# Nanobody substitutions against Gin, the inhibitor of sigma-G

Target, Gin from Bacillales: MVFCPFCEQGVVCKAKVKRLNKVIFICDECDTVWRTPEINDKVDCEPFDIYMEKYGIRGLWSELEDINRNW

Starting nanobody, numbered sequentially along the chain: QVQLQESGGGLVQAGGSLRLSCTTSGLTGYYYYISWFRQAPGEEREFVGAINSDGGFIDYADSVKGRFTISRDNAKNTFYLQMNSLKTEDTAVYYCAALVEDIVNPYDYETYWGQGTQVTVSS

Modelled complex:
Amino acid sequence: MVFCPFCEQGVVCKAKVKRLNKVIFICDECDTVWRTPEINDKVDCEPFDIYMEKYGIRGLWSELEDINRNW
Amino acid sequence: QVQLQESGGGLVQAGGSLRLSCTTSGLTGYYYYISWFRQAPGEEREFVGAINSDGGFIDYADSVKGRFTISRDNAKNTFYLQMNSLKTEDTAVYYCAALVEDIVNPYDYETYWGQGTQVTVSS
């Protein structure tokens, strides 16, 4: 398990954004997203809704598949 | 106030090229993304590509990679979508949109849309 360094409360999950076929790493408490598996503090991360809206998609967990906490 | 205006659409033969422009105003001092979308009749709006305000991020839909290129001219506050090797499937109204982060609260943002420009690719 990788614990979220941003909020220090959640677990960072590996997931796929269905409509983009893109892998992301997302905290299950604060919805902070990393695009790569290097989960550093607050570097190279953004809120899930901002990540998704640049592609025109609502930032909803129902848009994710293959959610894995033990990657 | 933020405004976007698309231009450059028209009729073109398959295999041809067009360059769309997205002229922006009111974005000075903000962090933002410019995203291009398209919508054909009876279909949902489709992502085409995006670029951020500092040029460090750029991405394209798989359907247009290698054929479409986003660029910008900061002196003219204009973003371009260069469309090459056009196919009849590229026929759509093309929109540019700005996702603008709030200066005070960077988790808040607003989305602004242009009115769209028609691209028609004939066989």

Every structure and binding outcome described here comes from computational prediction, not from measurement.

## Trial 1: D59→T

Binder D59, in CDR2, forms a salt bridge with target K22 and lies against target Y55, to which it also hydrogen-bonds. With threonine here, the nanobody is predicted to bind much more weakly. It has no reliable placement on the target, plausibly because a short, neutral side chain cannot keep the salt bridge. The starting design remains the parent sequence, the best so far and the base for the next trial.

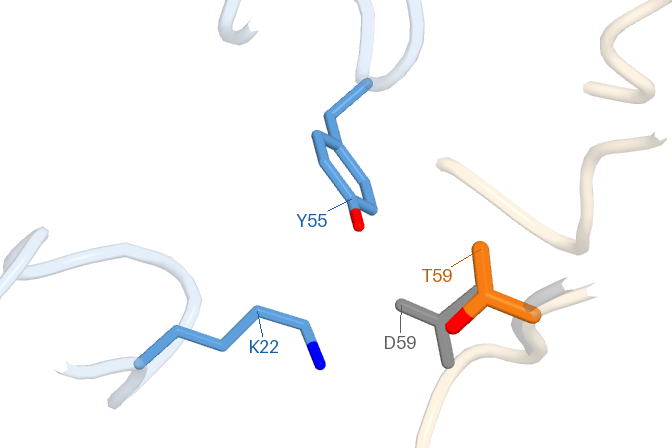
D59→T overlaid on the parent's pose near K22 and Y55, with the old side chain gray, the new one orange and target residues blue. These views use one predicted model apiece and draw its polar contacts as dashes; only those that persist from model to model count as bonds in the text.

## Trial 2: D59→Y and Y109→L

Binder D59, the partner of target K22 and Y55, changes together with CDR3's Y109, which rests on target I50. Predicted binding is far weaker, and no dependable pose emerges. Tyrosine lacks the aspartate's charge and leucine lacks the aromatic ring, so either could be responsible. Neither is kept.

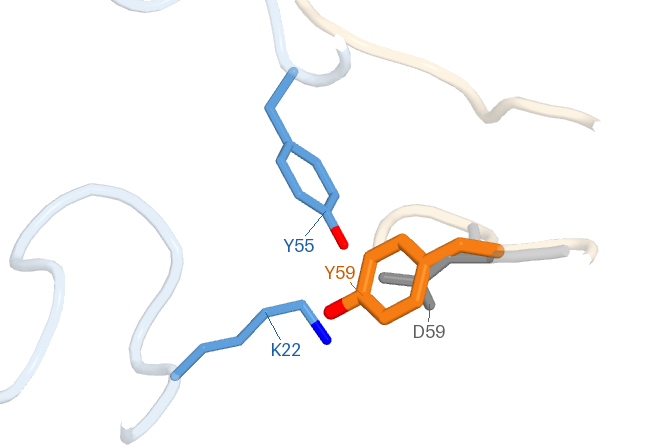
D59→Y superimposed on the parent's pose, with target K22 and Y55.

## Trial 3: D102→S

Binder D102 sits in CDR3 and has no lasting contact with the target. The serine variant is predicted to bind more tightly and becomes the parent sequence.

Serine makes no steady contact either, but neighboring E101 now touches target I50 and approaches target E46, while binder L99 loses touch with target K54. Removing a negative charge may let the loop settle nearer an acidic patch, although the contacts alone do not explain the gain.

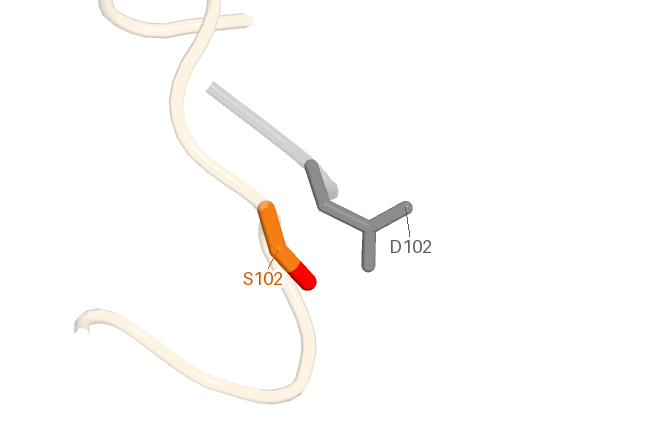
D102→S, with no target residue near enough to be drawn.

## Trial 4: Y33→Q and Y109→T

In CDR1, binder Y33 hydrogen-bonds to target E46 and leans on target K54. Binder Y109 now covers both I50 and E53 of the target's helix. Replacing the pair gives much weaker predicted binding, with no convincing pose. Both changes remove broad rings from the interface, but this trial cannot divide the blame, and both are discarded.

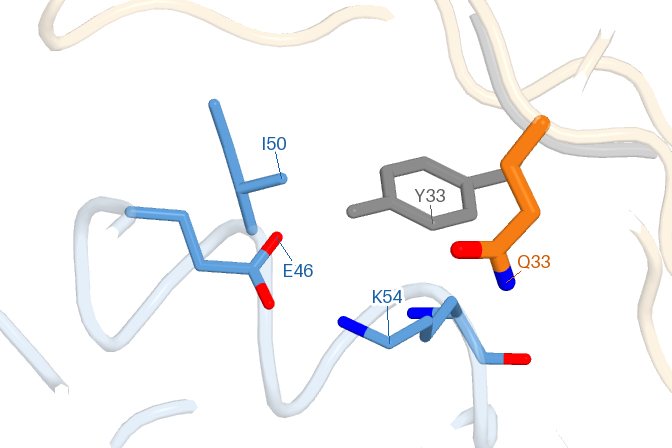
Y33→Q laid onto the parent's pose beside target E46, I50 and K54.

## Trial 5: D59→N and Y109→R

Binder D59 pairs with target K22 and Y55, while binder Y109 lies over target I50 and E53. This variant is expected to bind far more weakly and is dropped. Its position on the target is unresolved. Asparagine keeps the aspartate's shape without its charge, and arginine may cover I50 poorly, so there are plausible costs at both sites.

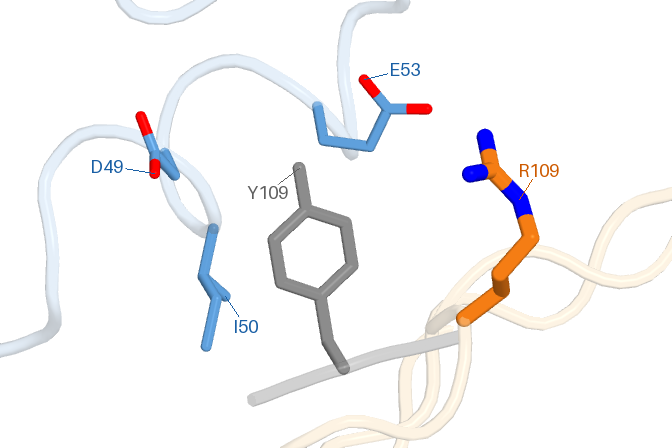
Y109→R overlaid on the parent's pose, with target D49, I50 and E53.

## Trial 6: F57→P and Y109→A

Binder F57, in CDR2, rests against target R35 and K54, and binder Y109 against target I50 and E53. The prediction is for much weaker binding, so the parent sequence stands. No trustworthy pose is found. Both substitutions strip away packing surface, and proline may also distort CDR2.

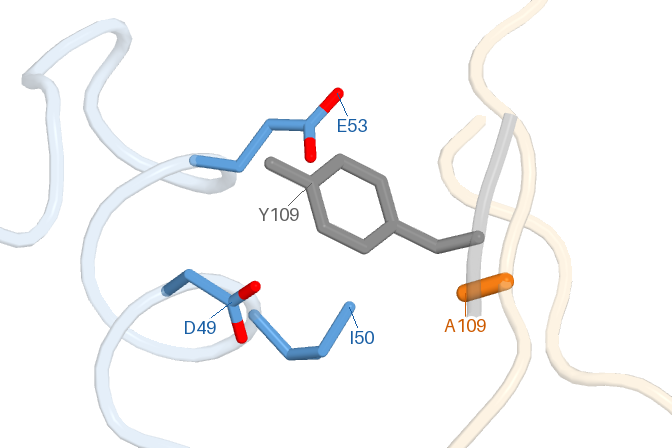
Y109→A alongside target D49, I50 and E53.

## Trial 7: Y109→T

Here binder Y109, the ring over target I50 and E53, changes alone. The variant is predicted to bind more weakly and is not retained.

Threonine still touches I50 but no longer reaches E53, and binder E101 draws away from target I50 and E46. The smaller side chain probably covers too little of the helix. The loss is milder than in trial 4, suggesting that Y33→Q did additional harm there.

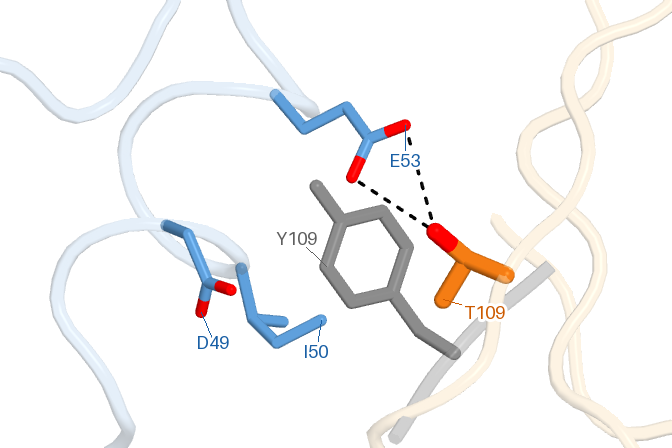
Y109→T next to target D49, I50 and E53.

## Trial 8: S35→A

Binder S35, in CDR1, hydrogen-bonds to the backbone of target K54. Alanine leaves the nanobody predicted to bind much more weakly, with no well-defined pose. Since only a hydroxyl has been removed, that hydrogen bond looks like an important anchor. Serine stays.

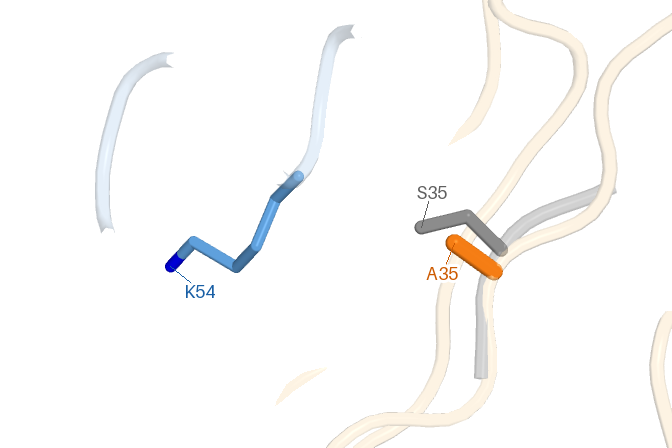
S35→A beside target K54.

## Trial 9: L99→K

Binder L99, in CDR3, lies against target E53. With lysine in its place, computed binding is far weaker, and the substitution is rejected. The model cannot place the nanobody with confidence. Lysine might seem a good partner for glutamate, but this site probably needs nonpolar packing, and a charge could be costly to bury near target K54.

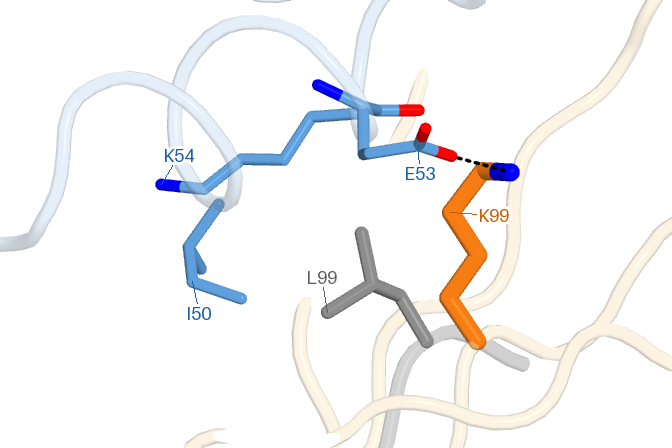
L99→K among target I50, E53 and K54.

## Trial 10: Y109→E

The substitution replaces binder Y109 where it meets target I50 and E53. Much weaker binding is predicted, and no reliable pose remains. Glutamate gives up the ring and brings a negative charge toward target D49 and E53, which may be why it fares worse than threonine. Tyrosine is retained.

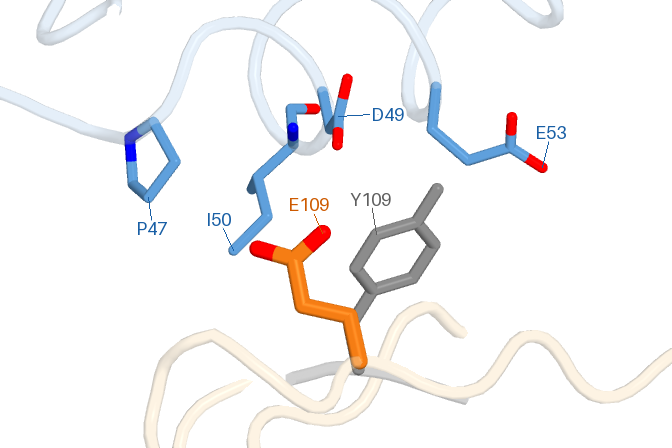
Y109→E superimposed on the parent's pose near target P47, D49, I50 and E53.

## Trial 11: Y33→G and Y109→I

Binder Y33 contacts target E46 and K54, and binder Y109 contacts target I50 and E53. The double variant is predicted to bind more weakly and is set aside.

The pose shifts: glycine has no steady partner, and isoleucine only grazes target R58. Binder S35 moves its backbone hydrogen bond from target K54 to Y55, binder F37 trades target Y55 and G56 for I57, and binder Y32 meets target E53. The tyrosines may help fix the nanobody's position along the helix.

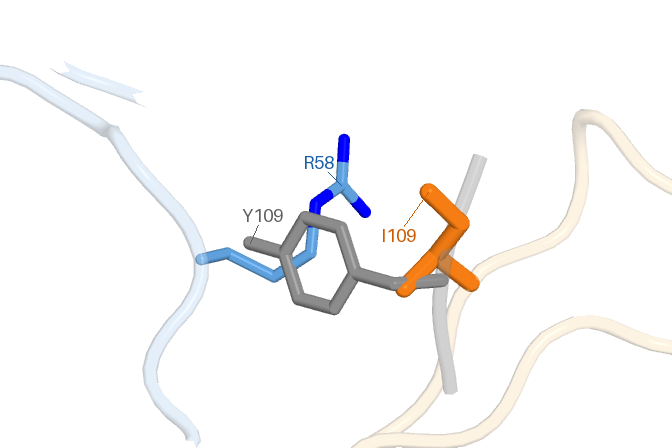
Y109→I near target R58, with the old binder laid onto the new pose.

## Trial 12: T111→R

Binder T111, in CDR3, hydrogen-bonds to target E53. The arginine version is expected to bind more weakly, so threonine stays.

Arginine forms a salt bridge with E53 and a hydrogen bond to its backbone, yet binder E101 loses its contact with target I50 and its proximity to E46. Accommodating the long side chain may disturb CDR3, though the contacts offer no clear explanation.

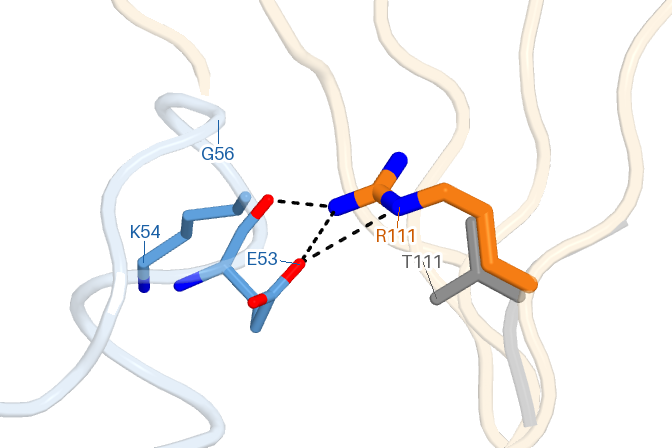
T111→R with target E53, K54 and G56.

## Trial 13: E101→I

Binder E101 touches target I50 and sits near the like-charged target E46. With isoleucine, the nanobody is predicted to bind more tightly, and this becomes the parent sequence.

The I50 contact persists, and binder L99 regains target K54. The likely benefit is that a nonpolar side chain suits I50 while removing the repulsion from E46.

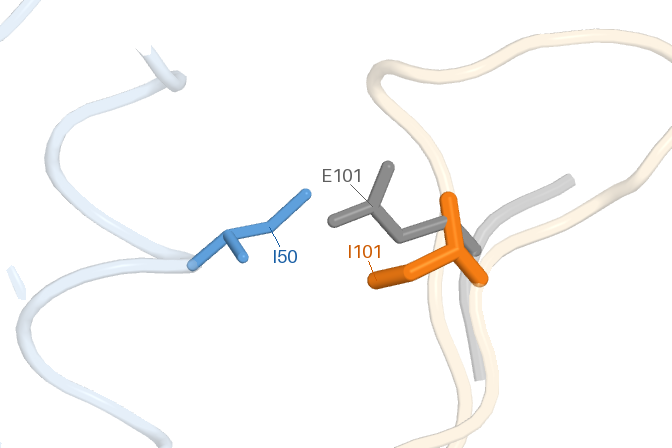
E101→I against target I50.

## Trial 14: Y33→F and F57→Y

One hydroxyl is removed from binder Y33, which contacts target E46 and K54, and another is added to binder F57, which also touches K54. Predicted binding weakens, and neither change is carried forward.

F33 keeps K54 but loses the hydrogen bond to E46. Y57 touches target R35 and K54 and hydrogen-bonds to target Y55, while binder E44 gains a salt bridge with target R19. The lost E46 bond may outweigh these additions, but the substitutions are not tested separately.

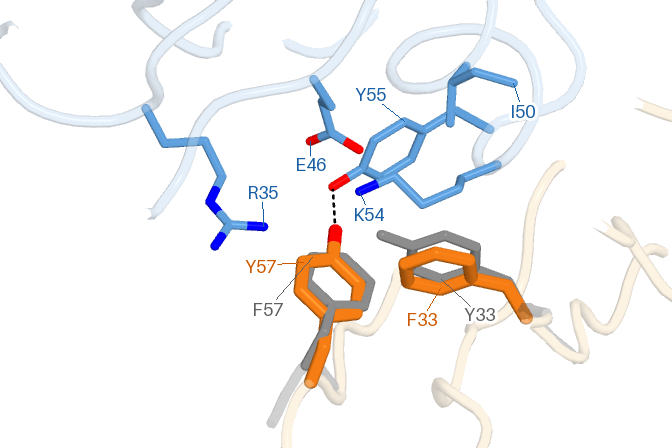
Y33→F and F57→Y among target R35, E46, I50, K54 and Y55.

## Trial 15: Y107→H

Binder Y107, in CDR3, rests on target P47. Histidine leaves predicted binding essentially unchanged. It keeps the P47 contact, suggesting that a smaller ring serves about as well. The parent sequence keeps its tyrosine.

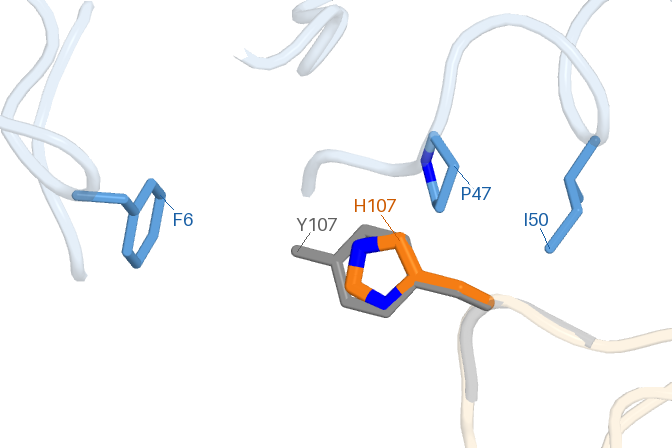
Y107→H near target F6, P47 and I50.

## Trial 16: I101→Y and Y107→R

Binder I101 lies against target I50, and binder Y107 against target P47. Together, the substitutions are predicted to make binding tighter, and both enter the parent sequence.

Y101 stays on I50, now joined by binder Y33 and L99. R107 has no steady contact, but binder P106 takes over at P47, and binder T111 loses its hydrogen bond to target E53. Fuller enclosure of I50 may explain the gain, though neither substitution can be credited alone.

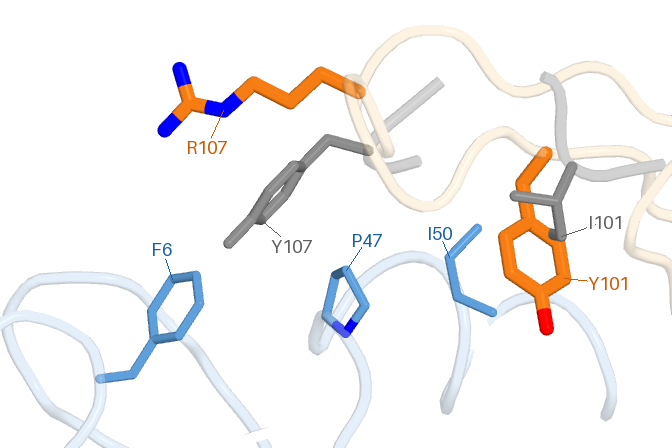
I101→Y and Y107→R with target F6, P47 and I50.

## Trial 17: Y33→Q

Binder Y33 now touches target E46, I50 and K54 while hydrogen-bonding to E46. The glutamine variant is predicted to bind far more weakly and is discarded. No credible pose is obtained. Glutamine can form hydrogen bonds, but it probably cannot replace a ring that spans this much of the surface.

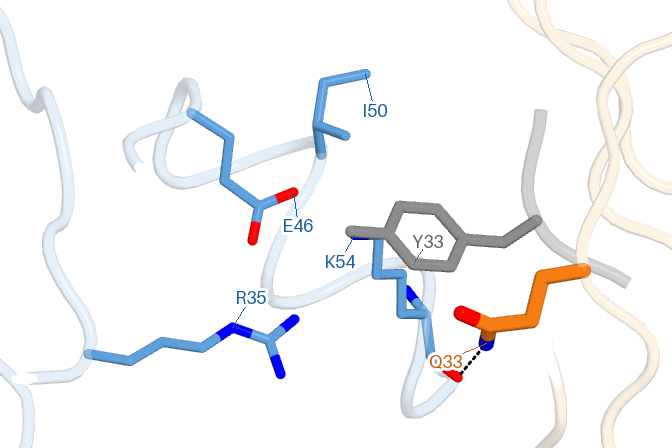
Y33→Q beside target R35, E46, I50 and K54.

## Trial 18: Y101→L

Binder Y101 is part of the cluster around target I50. Leucine gives weaker predicted binding, so tyrosine stays.

L101 still touches I50, but binder Y33 and L99 no longer do, and Y33 loses its hydrogen bond to target E46. Contacts from binder E44 to target R19, R107 to P47 and T111 to E53 appear without making up the difference. The larger ring seems to help hold the cluster together.

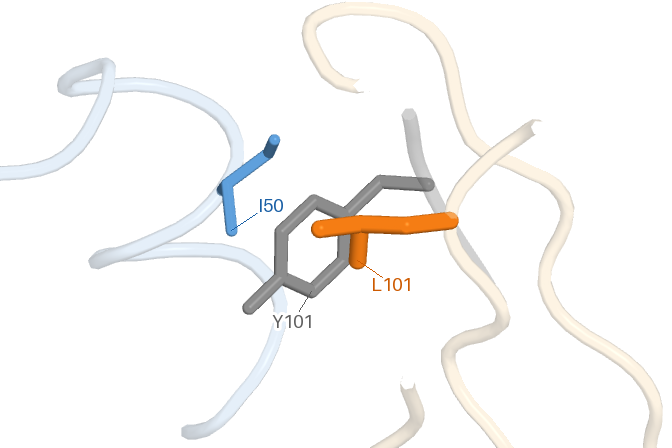
Y101→L against target I50.

## The resulting design and what Gin wants

The best design overall comes from trial 16: QVQLQESGGGLVQAGGSLRLSCTTSGLTGYYYYISWFRQAPGEEREFVGAINSDGGFIDYADSVKGRFTISRDNAKNTFYLQMNSLKTEDTAVYYCAALVYSIVNPRDYETYWGQGTQVTVSS

It differs from the start by E101→Y, D102→S and Y107→R, all in CDR3. It is predicted to bind much more tightly than the starting nanobody, and its modelled interface is moderately confident.

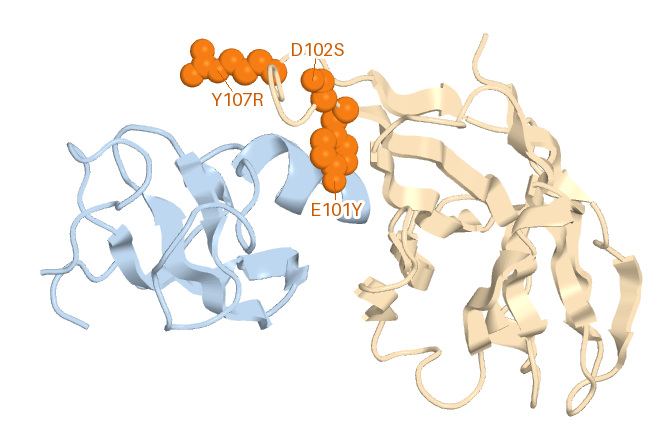
The final complex, with the target pale blue, the binder pale orange and side chains that differ from the start as orange spheres.

The predictions favor aromatic and nonpolar packing against the target's helix from D49 to Y55. Binder Y33, L99, Y101 and Y109 surround target I50. Tyrosine is preferred at 33, where it also hydrogen-bonds to target E46, at 109, where it extends to target D49 and E53, and at 101. Binder F37, F47 and F57 cover target Y55, G56, K54 and R35 between them, while P106 meets target P47.

Polar anchors complete the modelled interface: a serine hydroxyl at binder position 35 for the backbone of target K54, and an aspartate at 59 for target K22 and Y55. Position 107 appears more tolerant.

The predictions argue against acidic side chains at binder positions 101, 102 and 109, and against giving up the rings at 33 and 109. They also disfavor chasing target E53 with lysine at 99 or arginine at 111, since even a new salt bridge can come with weaker predicted binding.